# Designing a minibinder against a MobB domain protein

The surface this binder covers is built from two helices of the target and the loops nearby. Positively charged side chains line the helices, with leucines among them and acidic residues off to one side. The target is a molybdopterin-guanine dinucleotide biosynthesis protein B (MobB) domain-containing protein from Companilactobacillus.

Target sequence: MVVTFQIVGHKKSGKTTLTNDFLKIGRRLGLEIAVVKHTHGPVDIPNNTDTGKFYENSDDVLLLNDTQTIHYQRNIEQTTLEQIKQLQQTTQADFLIIEGLKELSYEKIVLLKKDETVAGFGEISNVKNFASIQKSTTTDDVLSLMDLDSRTKFIKKFLRDIQDD

Starting binder, 79 residues: MPLIDQIVQIALAYIRAGGRPRQSYRLRDDDGNEHDLDVAWDDKENDGKAILYFGPNKEHWLEEKDVEWVARNIARKAQ

Predicted starting complex, target first:
Amino acid sequence: MVVTFQIVGHKKSGKTTLTNDFLKIGRRLGLEIAVVKHTHGPVDIPNNTDTGKFYENSDDVLLLNDTQTIHYQRNIEQTTLEQIKQLQQTTQADFLIIEGLKELSYEKIVLLKKDETVAGFGEISNVKNFASIQKSTTTDDVLSLMDLDSRTKFIKKFLRDIQDD
Amino acid sequence: MPLIDQIVQIALAYIRAGGRPRQSYRLRDDDGNEHDLDVAWDDKENDGKAILYFGPNKEHWLEEKDVEWVARNIARKAQ
Repeated sequence: MVVTFQIVGHKKSGKTTLTNDFLKIGRRLGLEIAVVKHTHGPVDIPNNTDTGKFYENSDDVLLLNDTQTIHYQRNIEQTTLEQIKQLQQTTQADFLIIEGLKELSYEKIVLLKKDETVAGFGEISNVKNFASIQKSTTTDDVLSLMDLDSRTKFIKKFLRDIQDD
Repeated sequence: MPLIDQIVQIALAYIRAGGRPRQSYRLRDDDGNEHDLDVAWDDKENDGKAILYFGPNKEHWLEEKDVEWVARNIARKAQ
């Protein structure tokens, strides 16, 4: 089973920024990291490309070259969790990051905005770290990841620790 | 010698010698498959960091403390 963890936080907390930093640093460490991103809005598919136009009238479009695949798909019979578990079973990645979906029970990094408190998140399971990539004004239970060097050190330690159990 | 151990031995010796010049190796794994490994020193972007060129993703960032971990990661994927 691929080692899976979540990065969660409210809008503008920096989830995408930290996820990208994990991907960049992981690549430099020889790690492959898969990502799930959930959105409540429509999935942004360009409709001015050939494949985007195909997808207007097809539920299943596969765009291929020798080394890359993009699969546009509508899966009305599978839940979000079923799709995540399918990726967990099929991926060759060393890690899977789930960006968002705070209701899931994987180990989590919770990102807070500078004005947010731990209590503001309410009930949440399996939190490994509360952290902020902004200059937090709150308590000393929130790990500062504002500086890129400290963020790099954190990411390396986090990945090594969670890979070891 | 397992591929992991070959990579570790080469990378540590390179880092400890102060890097330069770029070195190229052809390694043989336990199945007899050959792998190309280059090691170089990046003075401009990383203070005292080595770069391994190995496999399809090619550039792997190395500090001495990370050598065993990185070697395990890249060797596992090559086998």

Every structure and outcome here is computed, so a verdict describes a predicted interface that no experiment has checked.

At the start, a binder loop runs along the site, with Trp61 lying against the target's Arg28 and hydrogen bonding to it backbone to backbone. The binder's Glu63 and Asp66 form salt bridges with the target's Lys156. From the binder's second helix, Trp69 rests on the target's Leu29, Leu31, Leu159 and Arg160, while Arg76 pairs with the target's Asp94. Each candidate changes the best design so far and is compared with it.

## The binder loop and the helix that follows it

What happens with tyrosine in place of Phe54 and alanine in place of Lys65, both in loops? The candidate is predicted to bind more tightly and becomes the best design so far. Lys65 sits close to the target's Lys156, positive beside positive, whereas alanine is uncharged and only grazes the target's Arg160. Position 54 makes no lasting contact with either side chain. Relief of repulsion is a plausible explanation, though the changes are not tested apart. The binder also gains salt bridges, from Glu45 to the target's Arg28 and from Lys58 to the target's Glu32.

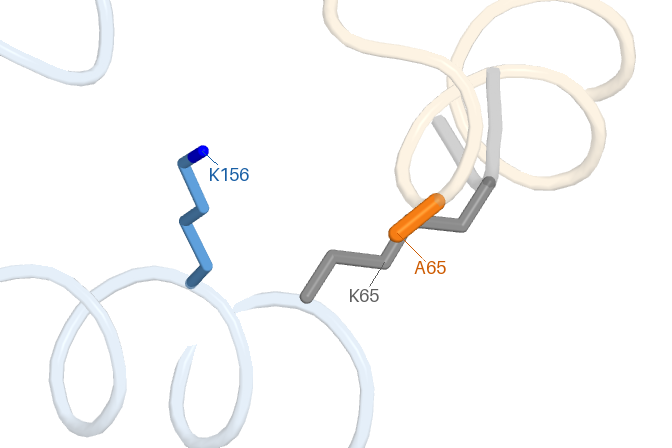
Alanine in place of Lys65 near Lys156, with the old side chain gray, the new one orange and the target's residues blue. Throughout, dashed lines are the polar contacts of just the one model drawn; the text counts only contacts that most of the models share.

How does the binder fare with arginine in place of Lys58 in the loop and methionine in place of Val70 in the second helix? It is inferior by the score, and neither change is kept. Arginine preserves the salt bridge to the target's Glu32 but lacks the lysine's packing against Gly30. Methionine settles on the target's Leu29, which valine only brushes, while the binder's His60 comes away from Leu29 and Gly30. The new packing may not make up for what the loop loses.

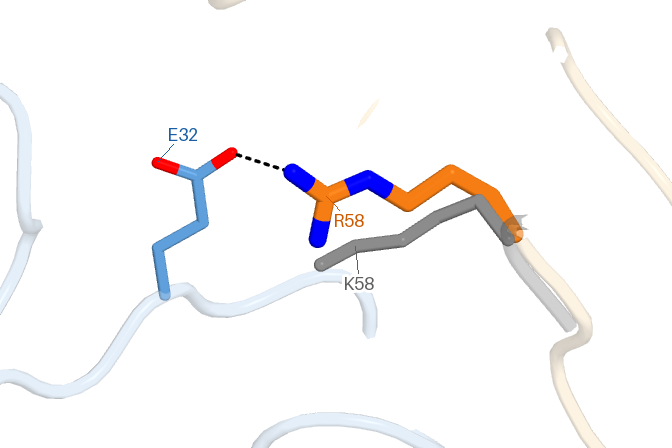
Arginine in place of Lys58 near the target's Glu32, with the old binder laid onto the new pose.

What about aspartate in place of Lys58, together with phenylalanine in place of Trp61 in the same loop? Predicted binding is far weaker, and the pair is dropped. The binder can no longer be placed reliably, so only the old contacts can guide us. Aspartate cannot take over the lysine's salt bridge to the target's Glu32, and phenylalanine offers a smaller ring to the target's Arg28. Either could matter, and this candidate cannot say which.

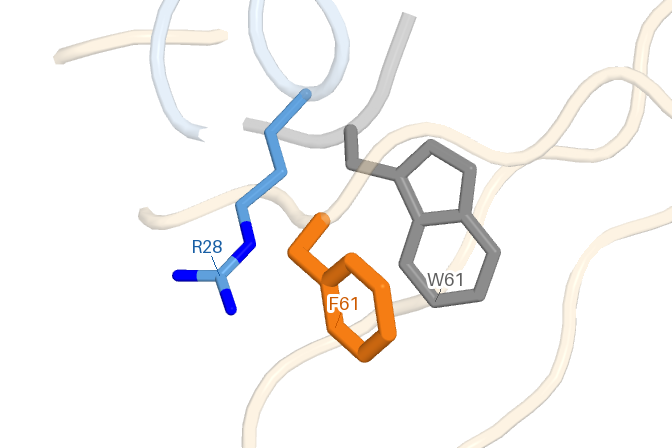
Phenylalanine in place of Trp61, with the target's Arg28.

Where does serine in place of Asp66, late in the loop, lead when joined by histidine in place of Val70? This candidate is far inferior by the score and is set aside. Its position on the target is uncertain. Asp66 packs against the target's Leu29 and Lys156 and pairs with the lysine's charge, a role that small, neutral serine is unlikely to fill. Histidine, meanwhile, puts a polar ring where valine lightly meets Leu29.

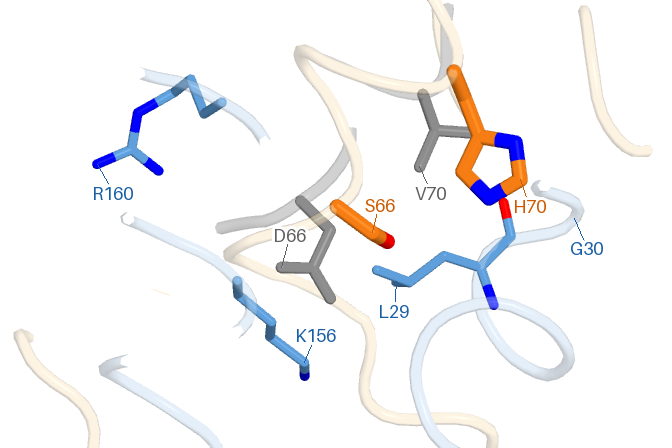
Serine in place of Asp66 and histidine in place of Val70, with the target's Leu29, Gly30, Lys156 and Arg160.

And if we put glutamate in place of Asp5 in the first helix and tyrosine in place of Asp66? The model predicts tighter binding, and both changes carry forward. Position 5 stays out of steady contact. Tyrosine gives up the salt bridge and lies against the target's Lys156 and Arg160, whose long side chains offer a ring plenty of nonpolar surface. The binder's Trp61 adds packing on the target's Ile25 and Thr152, and its Glu59 replaces Glu45 as the charged partner of Arg28. Broader packing may be the benefit, even though Lys58 loses its bridge to the target's Glu32.

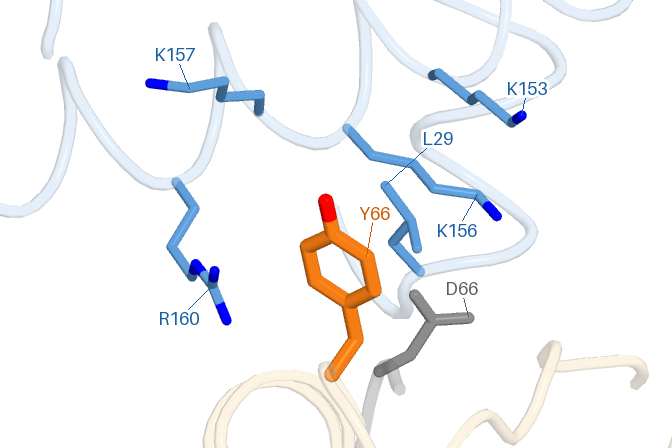
Tyrosine in place of Asp66, with the target's Leu29, Lys156 and Arg160.

What follows from histidine in place of Asn57 and asparagine in place of Tyr66, both in the loop? The binder is expected to bind much more weakly, so the best design so far stands. No dependable pose emerges. Asn57 has no steady contact to lose, while Tyr66 covers the target's Lys156 and Arg160. Like serine, asparagine has neither a broad ring nor a negative charge, which makes position 66 the likelier cause.

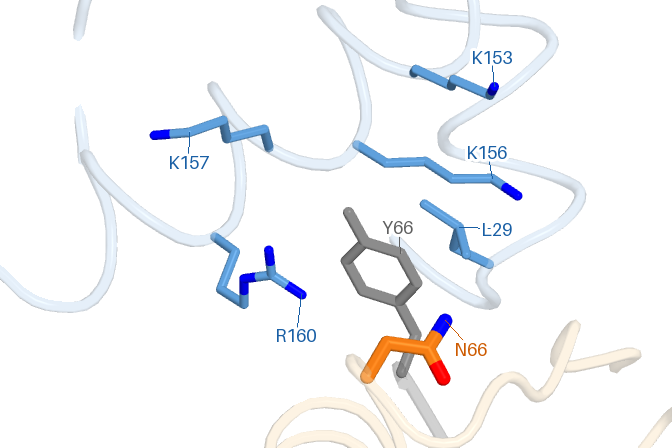
Asparagine in place of Tyr66, with the target's Leu29, Lys156 and Arg160.

## The loop along the target's Arg28

What do valine in place of Ile51, in the third strand, and leucine in place of His60, in the loop, do? Together they are superior by the score, giving a new best design so far. Neither residue at 51 touches the target steadily. Leucine packs on the target's Arg28 just as histidine does, and the binder's Glu59 gains a backbone hydrogen bond to that arginine. Leucine may seat the loop better along the arginine's nonpolar stem, but the contacts differ little and the valine could contribute.

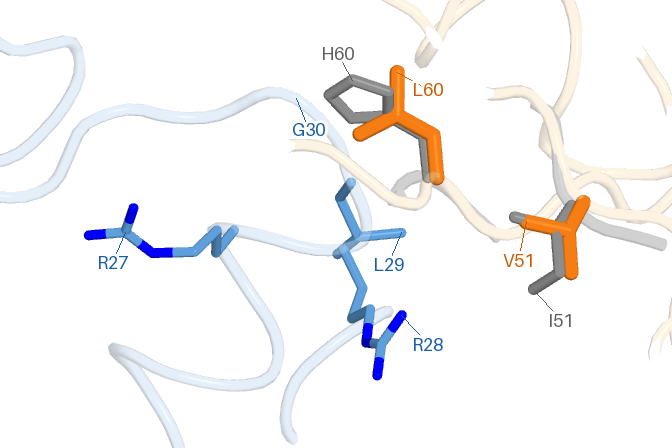
Leucine in place of His60 and valine in place of Ile51, with the target's Arg27, Arg28, Leu29 and Gly30.

Suppose the loop takes phenylalanine in place of Leu60 and lysine in place of Glu63: what then? The candidate is predicted to bind far more weakly and goes no further. Its placement is too uncertain to read contacts from. Glu63 forms a salt bridge with the target's Lys156, so lysine would turn attraction into repulsion. Phenylalanine might also fit less well than leucine against the target's Arg28.

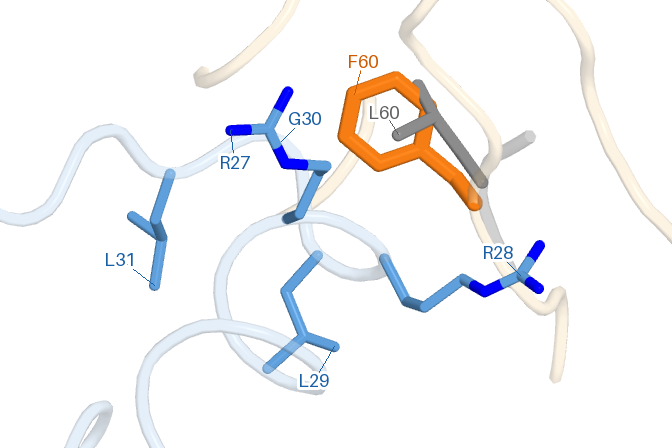
Phenylalanine in place of Leu60 near the target's Arg28 and Gly30, with the variant laid onto the earlier design's pose.

How do aspartate in place of Lys58 and tyrosine in place of its loop neighbour Glu59 work out? Modelled binding is tighter, and this becomes the best design so far. Lys58 has no steady partner by now, whereas aspartate forms salt bridges with the target's Arg27 and Arg28. Tyrosine keeps the backbone hydrogen bond to Arg28 and trades the glutamate's salt bridge for packing, so that arginine appears to get both a charged partner and a ring. The pose shifts, bringing the binder's Tyr66 onto the target's Leu29 and moving the hydrogen bond from its Asn73 to the backbone of the target's Gly30.

Recall that Asp58 also appears in the candidate with Phe61. Its surroundings differ here, but the contrast casts more suspicion on the loss of Trp61.

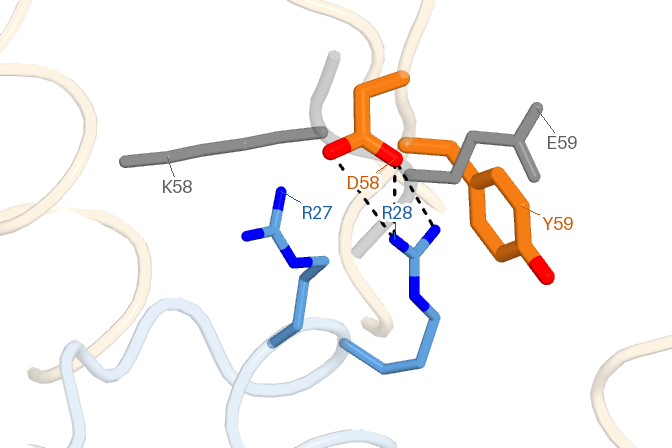
Tyrosine in place of Glu59 and aspartate in place of Lys58, with the target's Arg27 and Arg28.

## Around the target's Lys156, and the binder's strands

What comes of aspartate in place of Tyr66, with leucine in place of Glu68 in the second helix? The result is inferior by the score and is not retained. Aspartate forms salt bridges with the target's Lys156 and Arg160, but lacks the tyrosine's packing on Leu29 and Arg160. Position 68 has no steady contact before or after. Exposed salt bridges compete with water, which may be why they bring no advantage over a ring here.

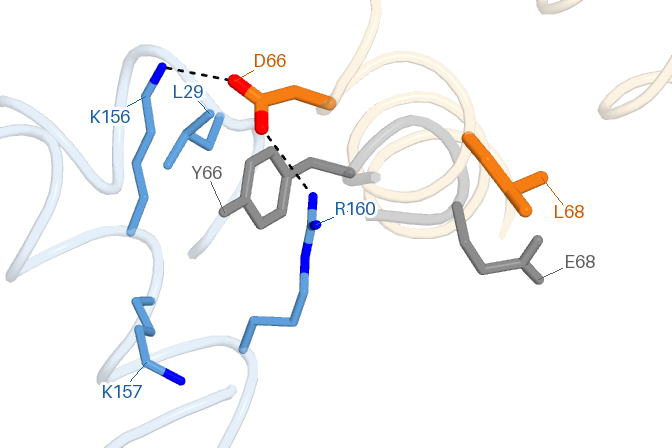
Aspartate in place of Tyr66 and leucine in place of Glu68, with the target's Leu29, Lys156 and Arg160.

How does aspartate in place of Tyr66 do alongside isoleucine in place of Leu52, in the third strand? This time predicted binding is much weaker, and the best design so far remains. Aspartate makes the same salt bridges, but none of the tyrosine's packing survives. Position 52 stays clear of the target. Isoleucine branches nearer the backbone than leucine and might disturb the binder's own fold, though the contacts cannot show that.

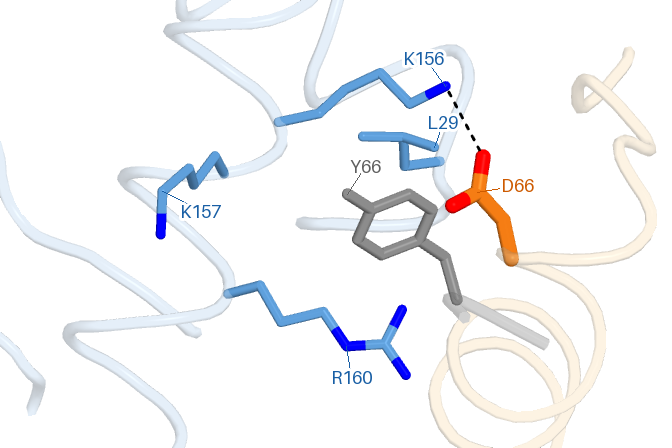
Aspartate in place of Tyr66, with the target's Leu29, Lys156, Lys157 and Arg160.

What is the effect of phenylalanine in place of Ala40, in the second strand, and glutamate in place of Asp43, in a loop? The pair proves far inferior by the score and is discarded. Neither position holds a contact with the target, before or after. Yet the binder's Leu60, Trp61 and Tyr66 lose packing on the target's Gly30, Lys156 and Leu29 respectively, while its Val70 gains some on Leu29. A bulky ring could alter how the loop is supported, but the cause is unclear.

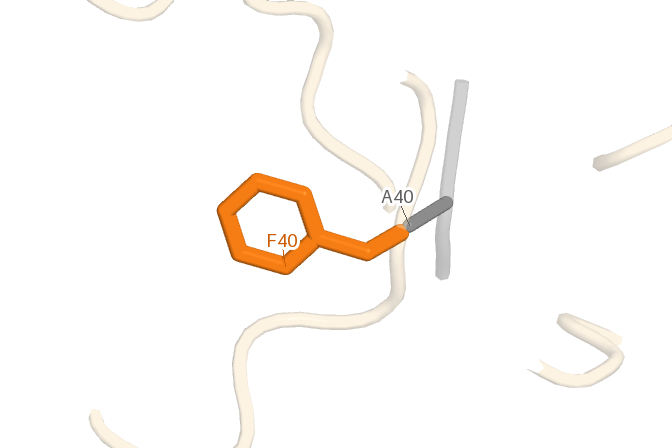
Phenylalanine in place of Ala40, with no target residue near enough to be drawn.

## Along the loop and out to the target's Asp94

What if the loop carries tryptophan in place of Tyr59 and tyrosine in place of Leu60? It is predicted to bind more weakly, so both changes are left behind. Each larger side chain keeps its predecessor's contacts, 59 with the target's Arg28 and 60 with Arg28 and Gly30. However, the binder's Asp58 loses its salt bridge to Arg28, and its Tyr66 swaps packing on the target's Lys156 and Arg160 for hydrogen bonds to their backbones and contact with Leu31. The extra bulk seems to unsettle the neighbours.

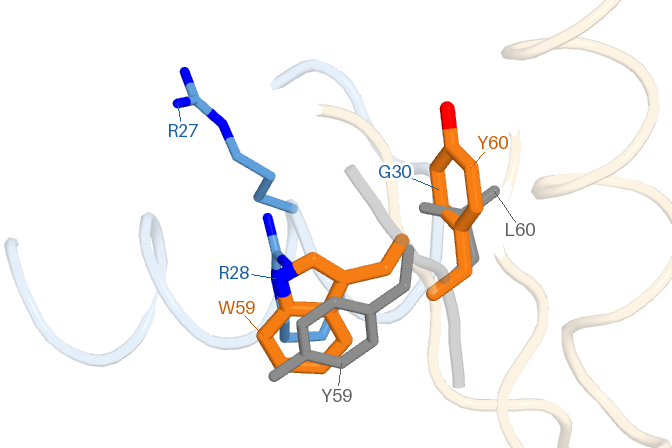
Tyrosine in place of Leu60 and tryptophan in place of Tyr59, with the target's Arg27, Arg28 and Gly30.

Where do we land with lysine in place of Glu64 and aspartate in place of Tyr66, both in the loop? The score is about level, and the best design so far is kept. Position 64 has no steady contact, while aspartate again exchanges much of the tyrosine's packing for salt bridges to the target's Lys156 and Arg160. The pose shifts: the binder's Tyr59 leaves the target's Arg28, its Tyr54 packs there instead, and its Ile4 reaches the target's Leu29. These new contacts may compensate. Aspartate at 66 can evidently be tolerated, with an outcome that depends on the accompanying change.

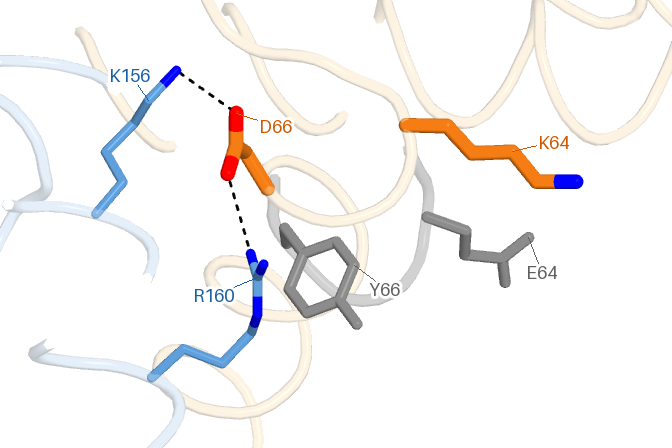
Aspartate in place of Tyr66 and lysine in place of Glu64, with the target's Lys156 and Arg160 and the old binder laid onto the new pose.

What do we get from asparagine in place of Leu60 and aspartate in place of Glu63, also in the loop? Computed binding is far weaker, and neither change stays. Asparagine hydrogen bonds to the backbone of the target's Arg27 but abandons the leucine's packing on Arg28 and Gly30. The shorter aspartate keeps the salt bridge to the target's Lys156 without lying against it. Both positions lose packing, and polar contacts apparently do not repay it.

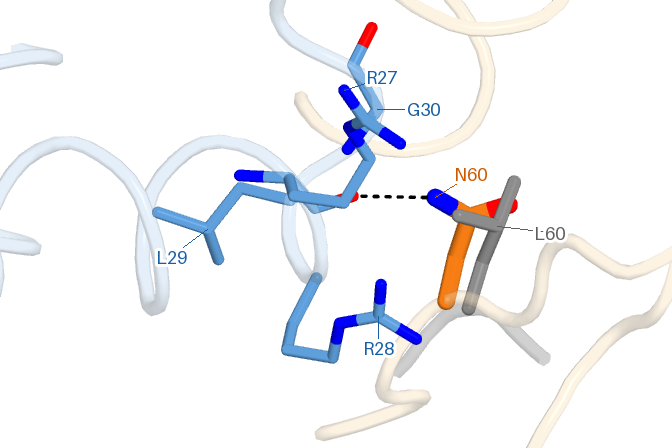
Asparagine in place of Leu60, with the target's Arg27, Arg28, Leu29 and Gly30.

How does the design respond to aspartate in place of Leu60 in the loop and histidine in place of Arg76 in the second helix? By the score it is far inferior, and the best design so far holds. There is no trustworthy pose to inspect. Aspartate removes the nonpolar side chain that meets the target's Arg28 and Gly30. Histidine, shorter than arginine and mostly neutral, is unlikely to sustain the salt bridge to the target's Asp94. Either loss could be responsible.

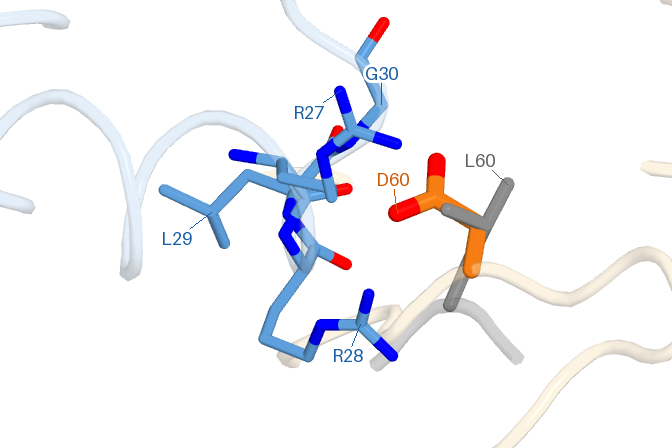
Aspartate in place of Leu60 near the target's Arg27, Arg28 and Gly30, with the variant laid onto the earlier design's pose.

## The whole interface

The best design overall is the candidate that brings in Asp58 and Tyr59, inheriting Glu5, Val51, Tyr54, Leu60, Ala65 and Tyr66. It is predicted to bind far more tightly than the starting binder, with a confidently modelled interface.

Final binder: MPLIEQIVQIALAYIRAGGRPRQSYRLRDDDGNEHDLDVAWDDKENDGKAVLYYGPNDYLWLEEAYVEWVARNIARKAQ

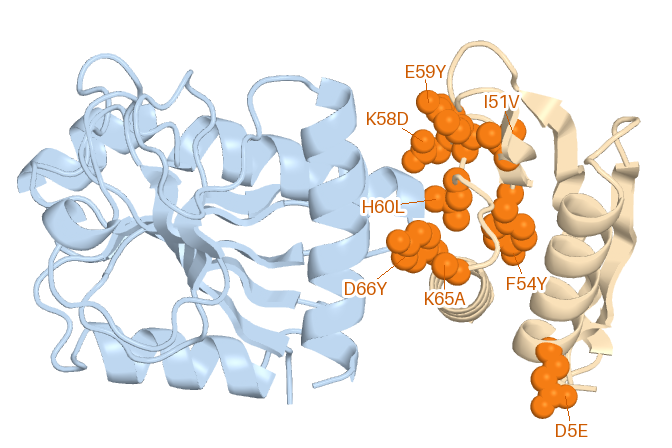
The final complex, with the target pale blue, the binder pale orange and the side chains that differ from the start as orange spheres.

So what does this target want? The predictions favor a loop that meets its arginines and lysines with both negative charge and nonpolar surface. Around the target's Arg27 and Arg28, that means aspartate at binder position 58, tyrosine at 59, leucine at 60 and tryptophan at 61, with backbone hydrogen bonds from 59 and 61 to Arg28. Around the target's Lys156 and Arg160, it means glutamate at 63, an uncharged residue at 65 and tyrosine at 66, where aspartate at best draws level.

In the binder's second helix, Trp69 covers the target's leucines and Asn73 bonds to the backbone of the target's Gly30, although neither is ever varied. The binder's Arg76 holds the salt bridge to the target's Asp94.

The predictions disfavor candidates with lysine at 63 or 65, near the target's Lys156, although the binder's Lys49 still sits close to it. They also disfavor those with small polar residues or large rings at 60, a smaller ring at 61, or small neutral residues at 66, and they suggest care with the strands behind the interface. Since changes always come in pairs, each of these preferences remains an inference.